Scientist: The target is a bacterial DUF3037 domain-containing protein: MANIDIYKQYFEADCVYNNVERKGVVVWLNAESECGTIRYEVGVSFFPHRDKEDFGISYDACLQKELVKTQGRRSKKRDAEYLSQVQNIANQLAESLNAKIFWDKPLTQAQYG

The starting minibinder is: HDALFEEFRADFERRGREFIEELRRVAPAEREAFRKRFFAEFERRYAARGMPRQMLRIAEGALIYNQRLYQ

In silico complex, binder last:
């Protein structure tokens, strides 16, 4: 039942997908609990300039990867473990779109929540 | 579902303008907390109505992007 982005942060990006330039990305780590299982997922959501691009086309430049789905509950130890993997996984996802993320701030637990 | 997305887009455009207007009155050190509070009610309302998480993430990204442009 519980679903939360335990990390979510904006970074500048360089992405051209489907002929639309995207200069921003939201990098996120999600935890979802259901029926005694816990799932951790990392993703990137690239978006164009907001003036004219509310959603739709920018929706098509979003990728994610499930890190784990297992029995048990969310914990601070698990959150920290998967947070440490976010930058590497996000870069892998970005590479599949020929995109680049500019990591101009550290990843910390204070950014999730 | 088309109607929900159209409502979301229009509502977010209005909320985005309100966000920028109110941000002017917020001390720089408090702006991130303000943004999170401002967006949380909007996010909760549309999440309850089934808006895809990716749309909500993009909307929050747009607020963050605009905050940086303002500063």

Colleague: All structures and outcomes here are computed predictions, without experimental confirmation.

Scientist: Say we put lysine in place of Arg57 in the binder. Gain, loss, or no real change?

Colleague: No real change is predicted. On helix 3, arginine pairs with target Asp5 and lies against Trp28. Lysine, in a shifted pose, pairs with target Glu41 and hydrogen-bonds to Asn30, apparently an even trade. Arginine stays.

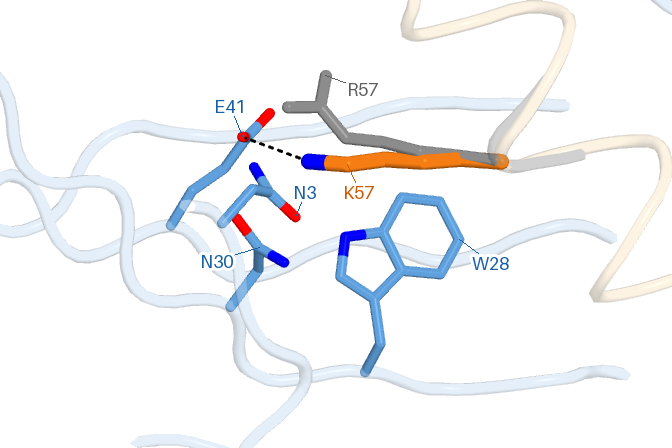
Lysine (orange) in place of binder Arg57 (gray, overlaid on the new pose), with target Trp28, Asn30 and Glu41 in blue. Here and below, any dashes link polar atoms that lie close in one sampled model; a bond that most other predictions lack is treated as absent in the text.

Scientist: Should I prioritize glutamine in place of Gly61?

Colleague: No particular reason; predicted binding is about the same. This helix 3 glycine only grazes the target, while glutamine reaches target Val26, Trp28 and Phe47 and hydrogen-bonds to Ser45. But the pose moves and binder Gln54 loses its own bond to that serine, perhaps cancelling the benefit.

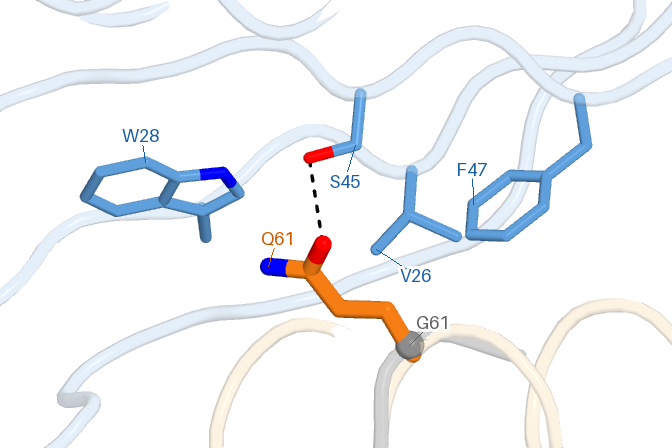
Glutamine in place of binder Gly61, with target Val26, Trp28, Ser45 and Phe47.

Scientist: Does the mutant with tyrosine in place of Asn66 bind more tightly or more loosely than the parent sequence?

Colleague: Neither, as modelled. Asparagine has no steady partner here on helix 3. Tyrosine meets target Phe55 and hydrogen-bonds to the target's Asp54 backbone. The contacts don't explain why that brings no gain.

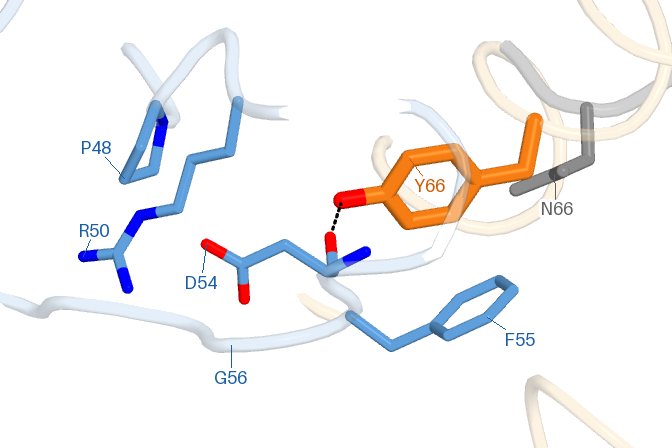
Tyrosine in place of binder Asn66, with target Asp54 and Phe55.

Scientist: I'm deciding whether to order tyrosine in place of Arg9. Better or worse?

Colleague: About the same, by prediction. Tyrosine gives this unengaged helix 1 position contacts with target Ile57 and Tyr59, but binder Ile58 leaves target Phe47, which may offset them.

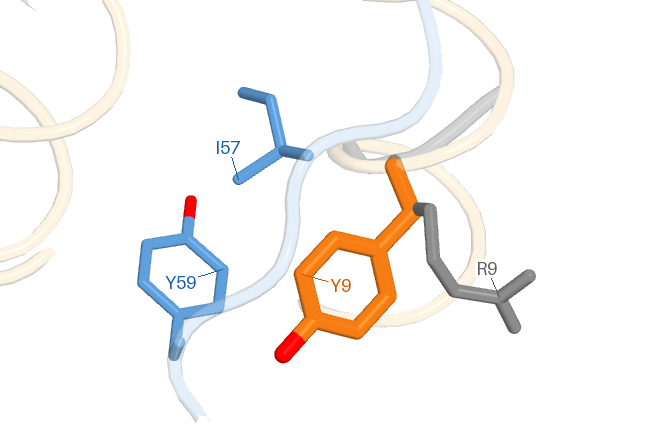
Tyrosine in place of binder Arg9, with target Ile57 and Tyr59.

Scientist: Is arginine in place of Met55 an upgrade?

Colleague: No, it's a predicted sideways move. Either side chain rests on target Tyr59 from helix 3, and a change of pose swaps some surrounding contacts for others. The parent sequence is still the starting one.

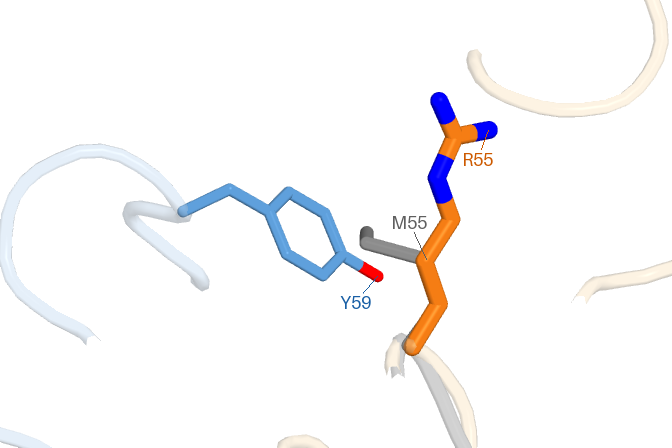
Arginine in place of binder Met55, with target Tyr59.

Scientist: Say we engineer asparagine in place of Ala62. Gain, loss, or no real change?

Colleague: A predicted gain. Alanine, on helix 3, just brushes target Phe47. Asparagine fits against target Phe47 and Ile57 and hydrogen-bonds to the Ser58 backbone. The pose adjusts, and the backbone of binder Met55 bonds to target Tyr59. The small amide probably helps anchor this target loop. This mutant becomes the parent sequence.

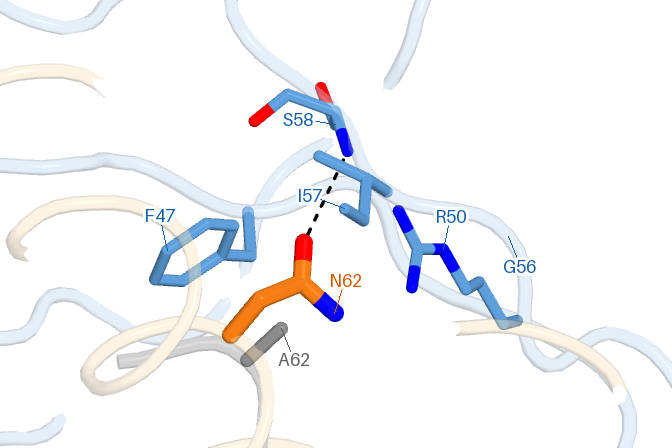
Asparagine in place of binder Ala62, with target Phe47, Ile57 and Ser58.

Scientist: Should I prioritize proline in place of Ala59?

Colleague: No, predicted binding falls sharply. Alanine lightly touches target Ile57 and Tyr59; with proline, the binder cannot be placed reliably. Proline lacks the backbone hydrogen a helix relies on, so it probably distorts helix 3.

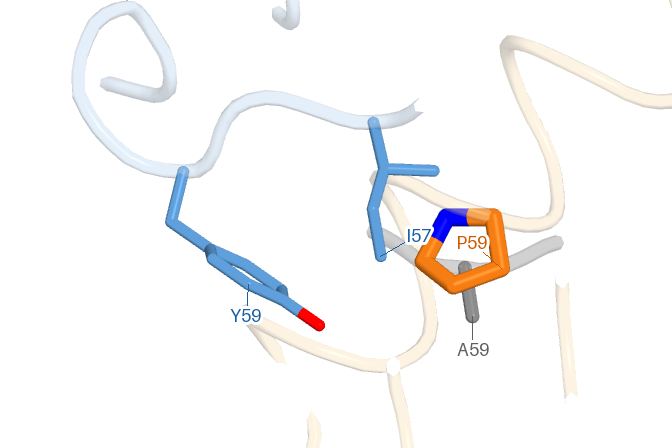
Proline in place of binder Ala59, with target Ile57 and Tyr59.

Scientist: With tyrosine in place of Glu60, is binding tighter or looser?

Colleague: Looser, as computed. This helix 3 glutamate forms a salt bridge with target Lys8, whereas tyrosine only leans on it, and the pose shifts. The bridge seems worth more than escaping the like charge of nearby target Asp5.

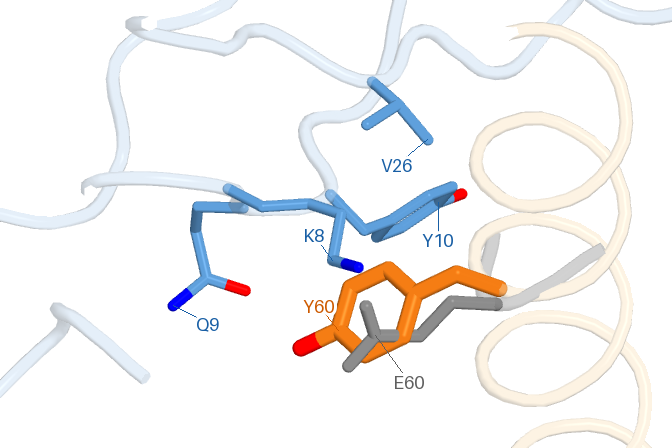
Tyrosine in place of binder Glu60, with target Lys8 and Tyr10.

Scientist: If I order phenylalanine in place of Gly16, should I expect better or worse binding?

Colleague: Expect worse. Glycine, on helix 1, hardly reaches target Phe55. The new ring does, but binder Ile20 loses its contact there, suggesting that the bulk displaces useful packing.

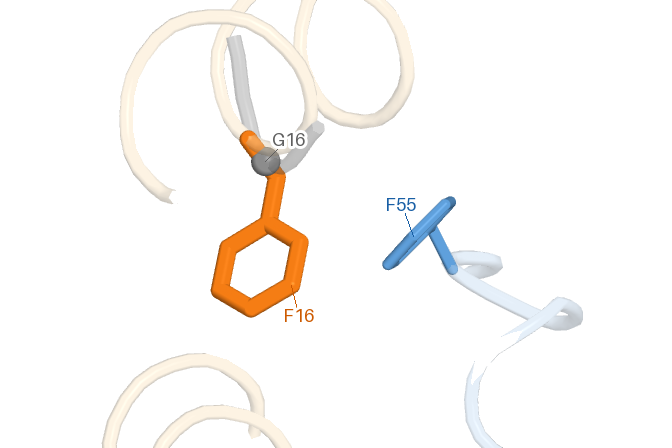
Phenylalanine in place of binder Gly16, with target Phe55.

Scientist: Is phenylalanine in place of Asn66 an upgrade?

Colleague: Yes, a large predicted upgrade. In this parent sequence, asparagine hydrogen-bonds to target Arg50. Phenylalanine instead settles against target Phe55, while binder Arg24 gains a salt bridge to target Glu53 and binder Tyr70 packs against that glutamate. Burying two rings together plausibly helps. Tyrosine reaches the same partner without benefit, but it carries a hydroxyl and that mutant lacks Asn62; either could matter. Phe66 joins the parent sequence.

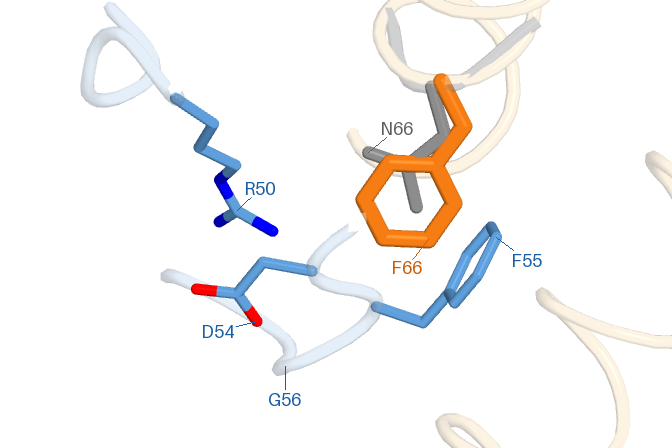
Phenylalanine in place of binder Asn66, with target Arg50 and Phe55.

Scientist: Say we put leucine in place of Phe12. Gain, loss, or no real change?

Colleague: A large predicted loss. Both touch target Ile57 from helix 1, so the contacts leave this unexplained. The ring may fill the space better or support the binder's fold.

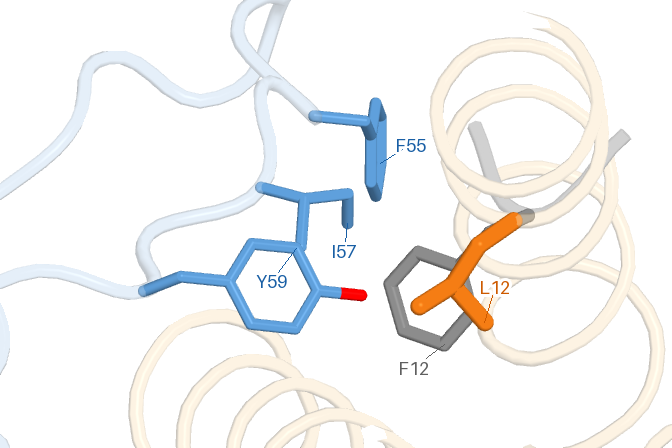
Leucine in place of binder Phe12, with target Phe55, Ile57 and Tyr59.

Scientist: Does isoleucine in place of Tyr70 deserve priority?

Colleague: No, modelled binding drops steeply. From the end of helix 3, tyrosine hydrogen-bonds to the target backbone at Lys52 and Asp54 and lies against Glu53 and Phe55. Isoleucine, shorter and without a hydroxyl, keeps none of this, and binder Arg24 loses its salt bridge. That likely releases the loop.

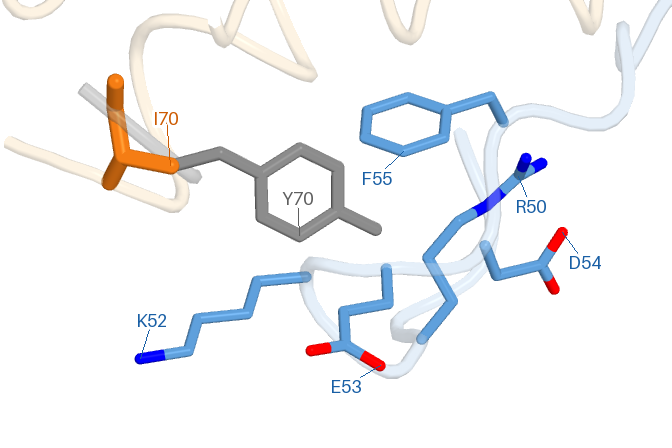
Isoleucine in place of binder Tyr70, with target Lys52, Glu53, Asp54 and Phe55.

Scientist: Does leucine in place of Ile58 make binding tighter or looser?

Colleague: Looser, by prediction. Both isomers sit on helix 3 against target Tyr59 and Cys62. The contacts offer no clear reason, though isoleucine's branching may fit better.

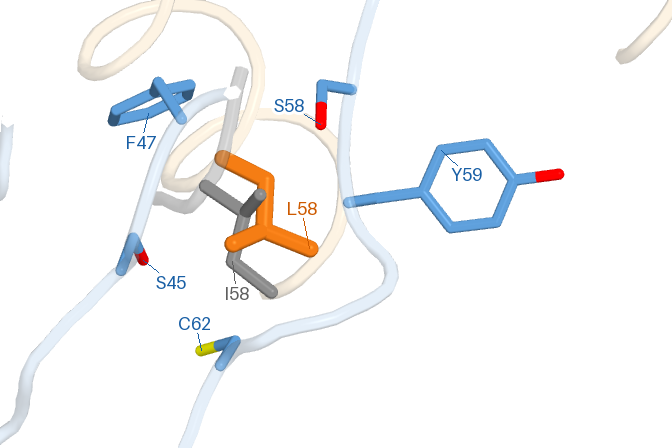
Leucine in place of binder Ile58, with target Tyr59 and Cys62.

Scientist: I'm considering ordering threonine in place of Phe66. Better or worse?

Colleague: Far worse, as computed. Threonine still touches target Phe55 and adds a hydrogen bond to target Arg50, but binder Arg24 loses its salt bridge, and binder Phe5 and Arg9 lose their packing. A small polar group seems a poor substitute for the phenyl ring.

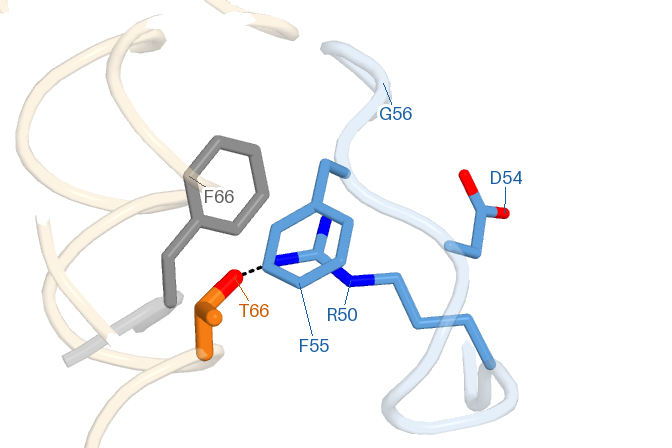
Threonine in place of binder Phe66, with target Arg50 and Phe55.

Scientist: Is tryptophan in place of Arg9 an upgrade?

Colleague: No, it's a large predicted downgrade. Arginine now rests on target Ile57. Tryptophan keeps that contact and adds target Tyr59, which binder Phe5 loses. Since tyrosine here is neutral in the starting sequence, the trouble may be the bigger ring or the changed surroundings.

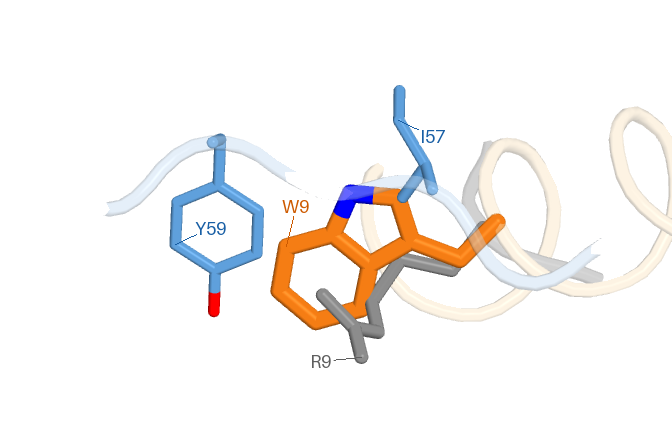
Tryptophan in place of binder Arg9, with target Ile57 and Tyr59.

Scientist: Say we engineer tryptophan in place of Phe66. Gain, loss, or no real change?

Colleague: A predicted loss. Either ring meets target Phe55, but with tryptophan, binder Arg24 parts from target Glu53 and binder Tyr70 loses its bond to target Lys52. The larger ring may nudge the loop away.

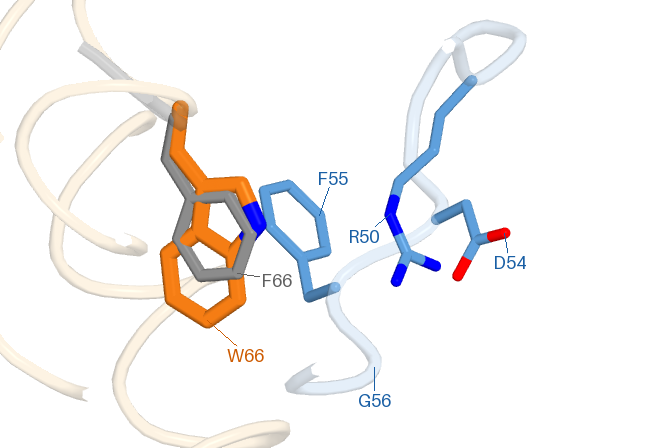
Tryptophan in place of binder Phe66, with target Asp54 and Phe55.

Scientist: With Phe66 present, should I prioritize phenylalanine in place of Gly16?

Colleague: No, expected binding falls a long way. Glycine's glancing contact with target Phe55 again becomes packing, but binder Arg24 loses its salt bridge and binder Leu69 leaves target Arg50. In both backgrounds, the ring appears to disturb its neighbours.

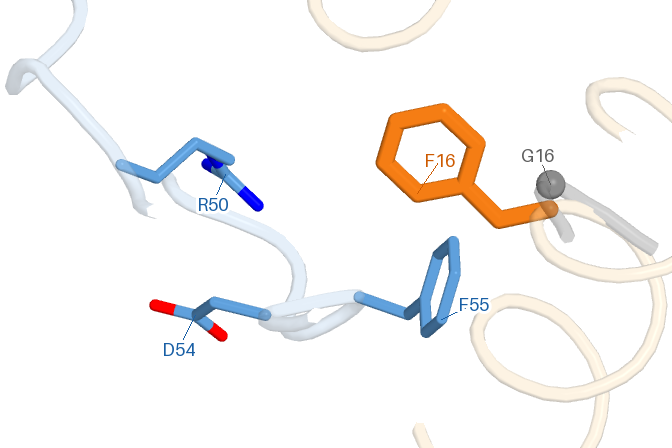
Phenylalanine in place of binder Gly16, with target Arg50, Asp54 and Phe55.

Scientist: Is binding tighter or looser with tyrosine in place of Arg17?

Colleague: Looser, as modelled. Both lie against target Phe55 from helix 1. With tyrosine, binder Glu13 comes near the like-charged target Asp54 and binder Leu69 loses target Arg50, either of which could contribute.

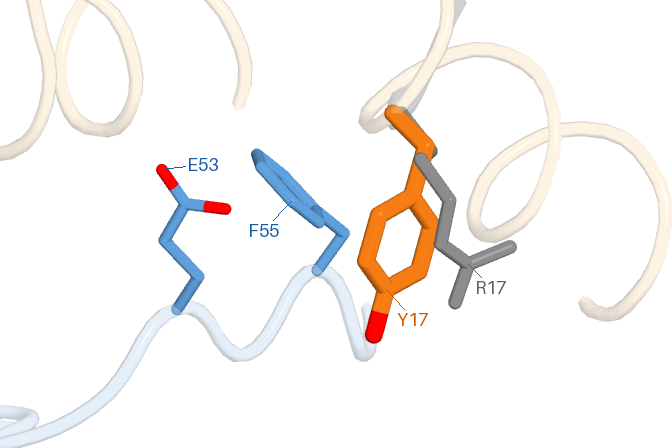
Tyrosine in place of binder Arg17, with target Glu53 and Phe55.

Scientist: Which design comes out best overall?

Colleague: The one with two mutations, asparagine in place of Ala62 and phenylalanine in place of Asn66. It is predicted to bind far better than the start, with a confidently modelled interface: HDALFEEFRADFERRGREFIEELRRVAPAEREAFRKRFFAEFERRYAARGMPRQMLRIAEGNLIYFQRLYQ

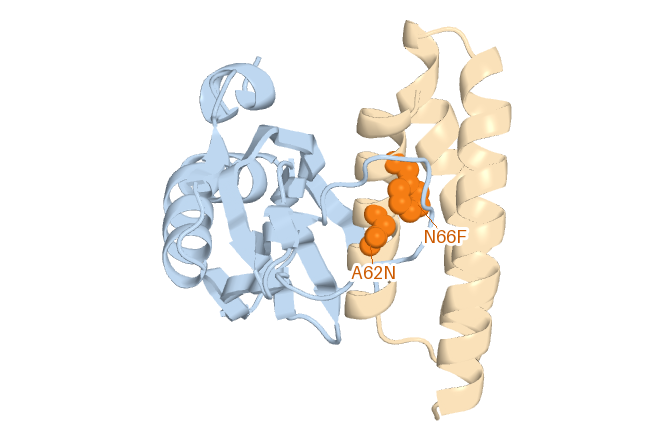
The final complex, with the target pale blue, the binder pale orange, and binder Asn62 and Phe66 as orange spheres.

Scientist: What does this target want from a binder?

Colleague: The predictions favor helix 3 lying across the target's strands and joining helix 1 to hold the target loop from Lys52 to Tyr59. On helix 3, they favor a small amide at 62 to bond with the loop backbone, a plain phenyl ring at 66 against target Phe55, and tyrosine at 70 for both packing and backbone bonds. They also favor isoleucine at 58 and a negative charge at 60 facing target Lys8. Binder Tyr65 and Arg68 cover target Tyr10, though no mutant tests them.

On helix 1, they favor phenylalanine at 12 against target Ile57, glycine at 16 and arginine at 17. They disfavor proline at 59, tryptophan at 9 or 66, threonine at 66, and the added rings at 16 and 17. Here, extra bulk often makes its own contact at a neighbour's expense.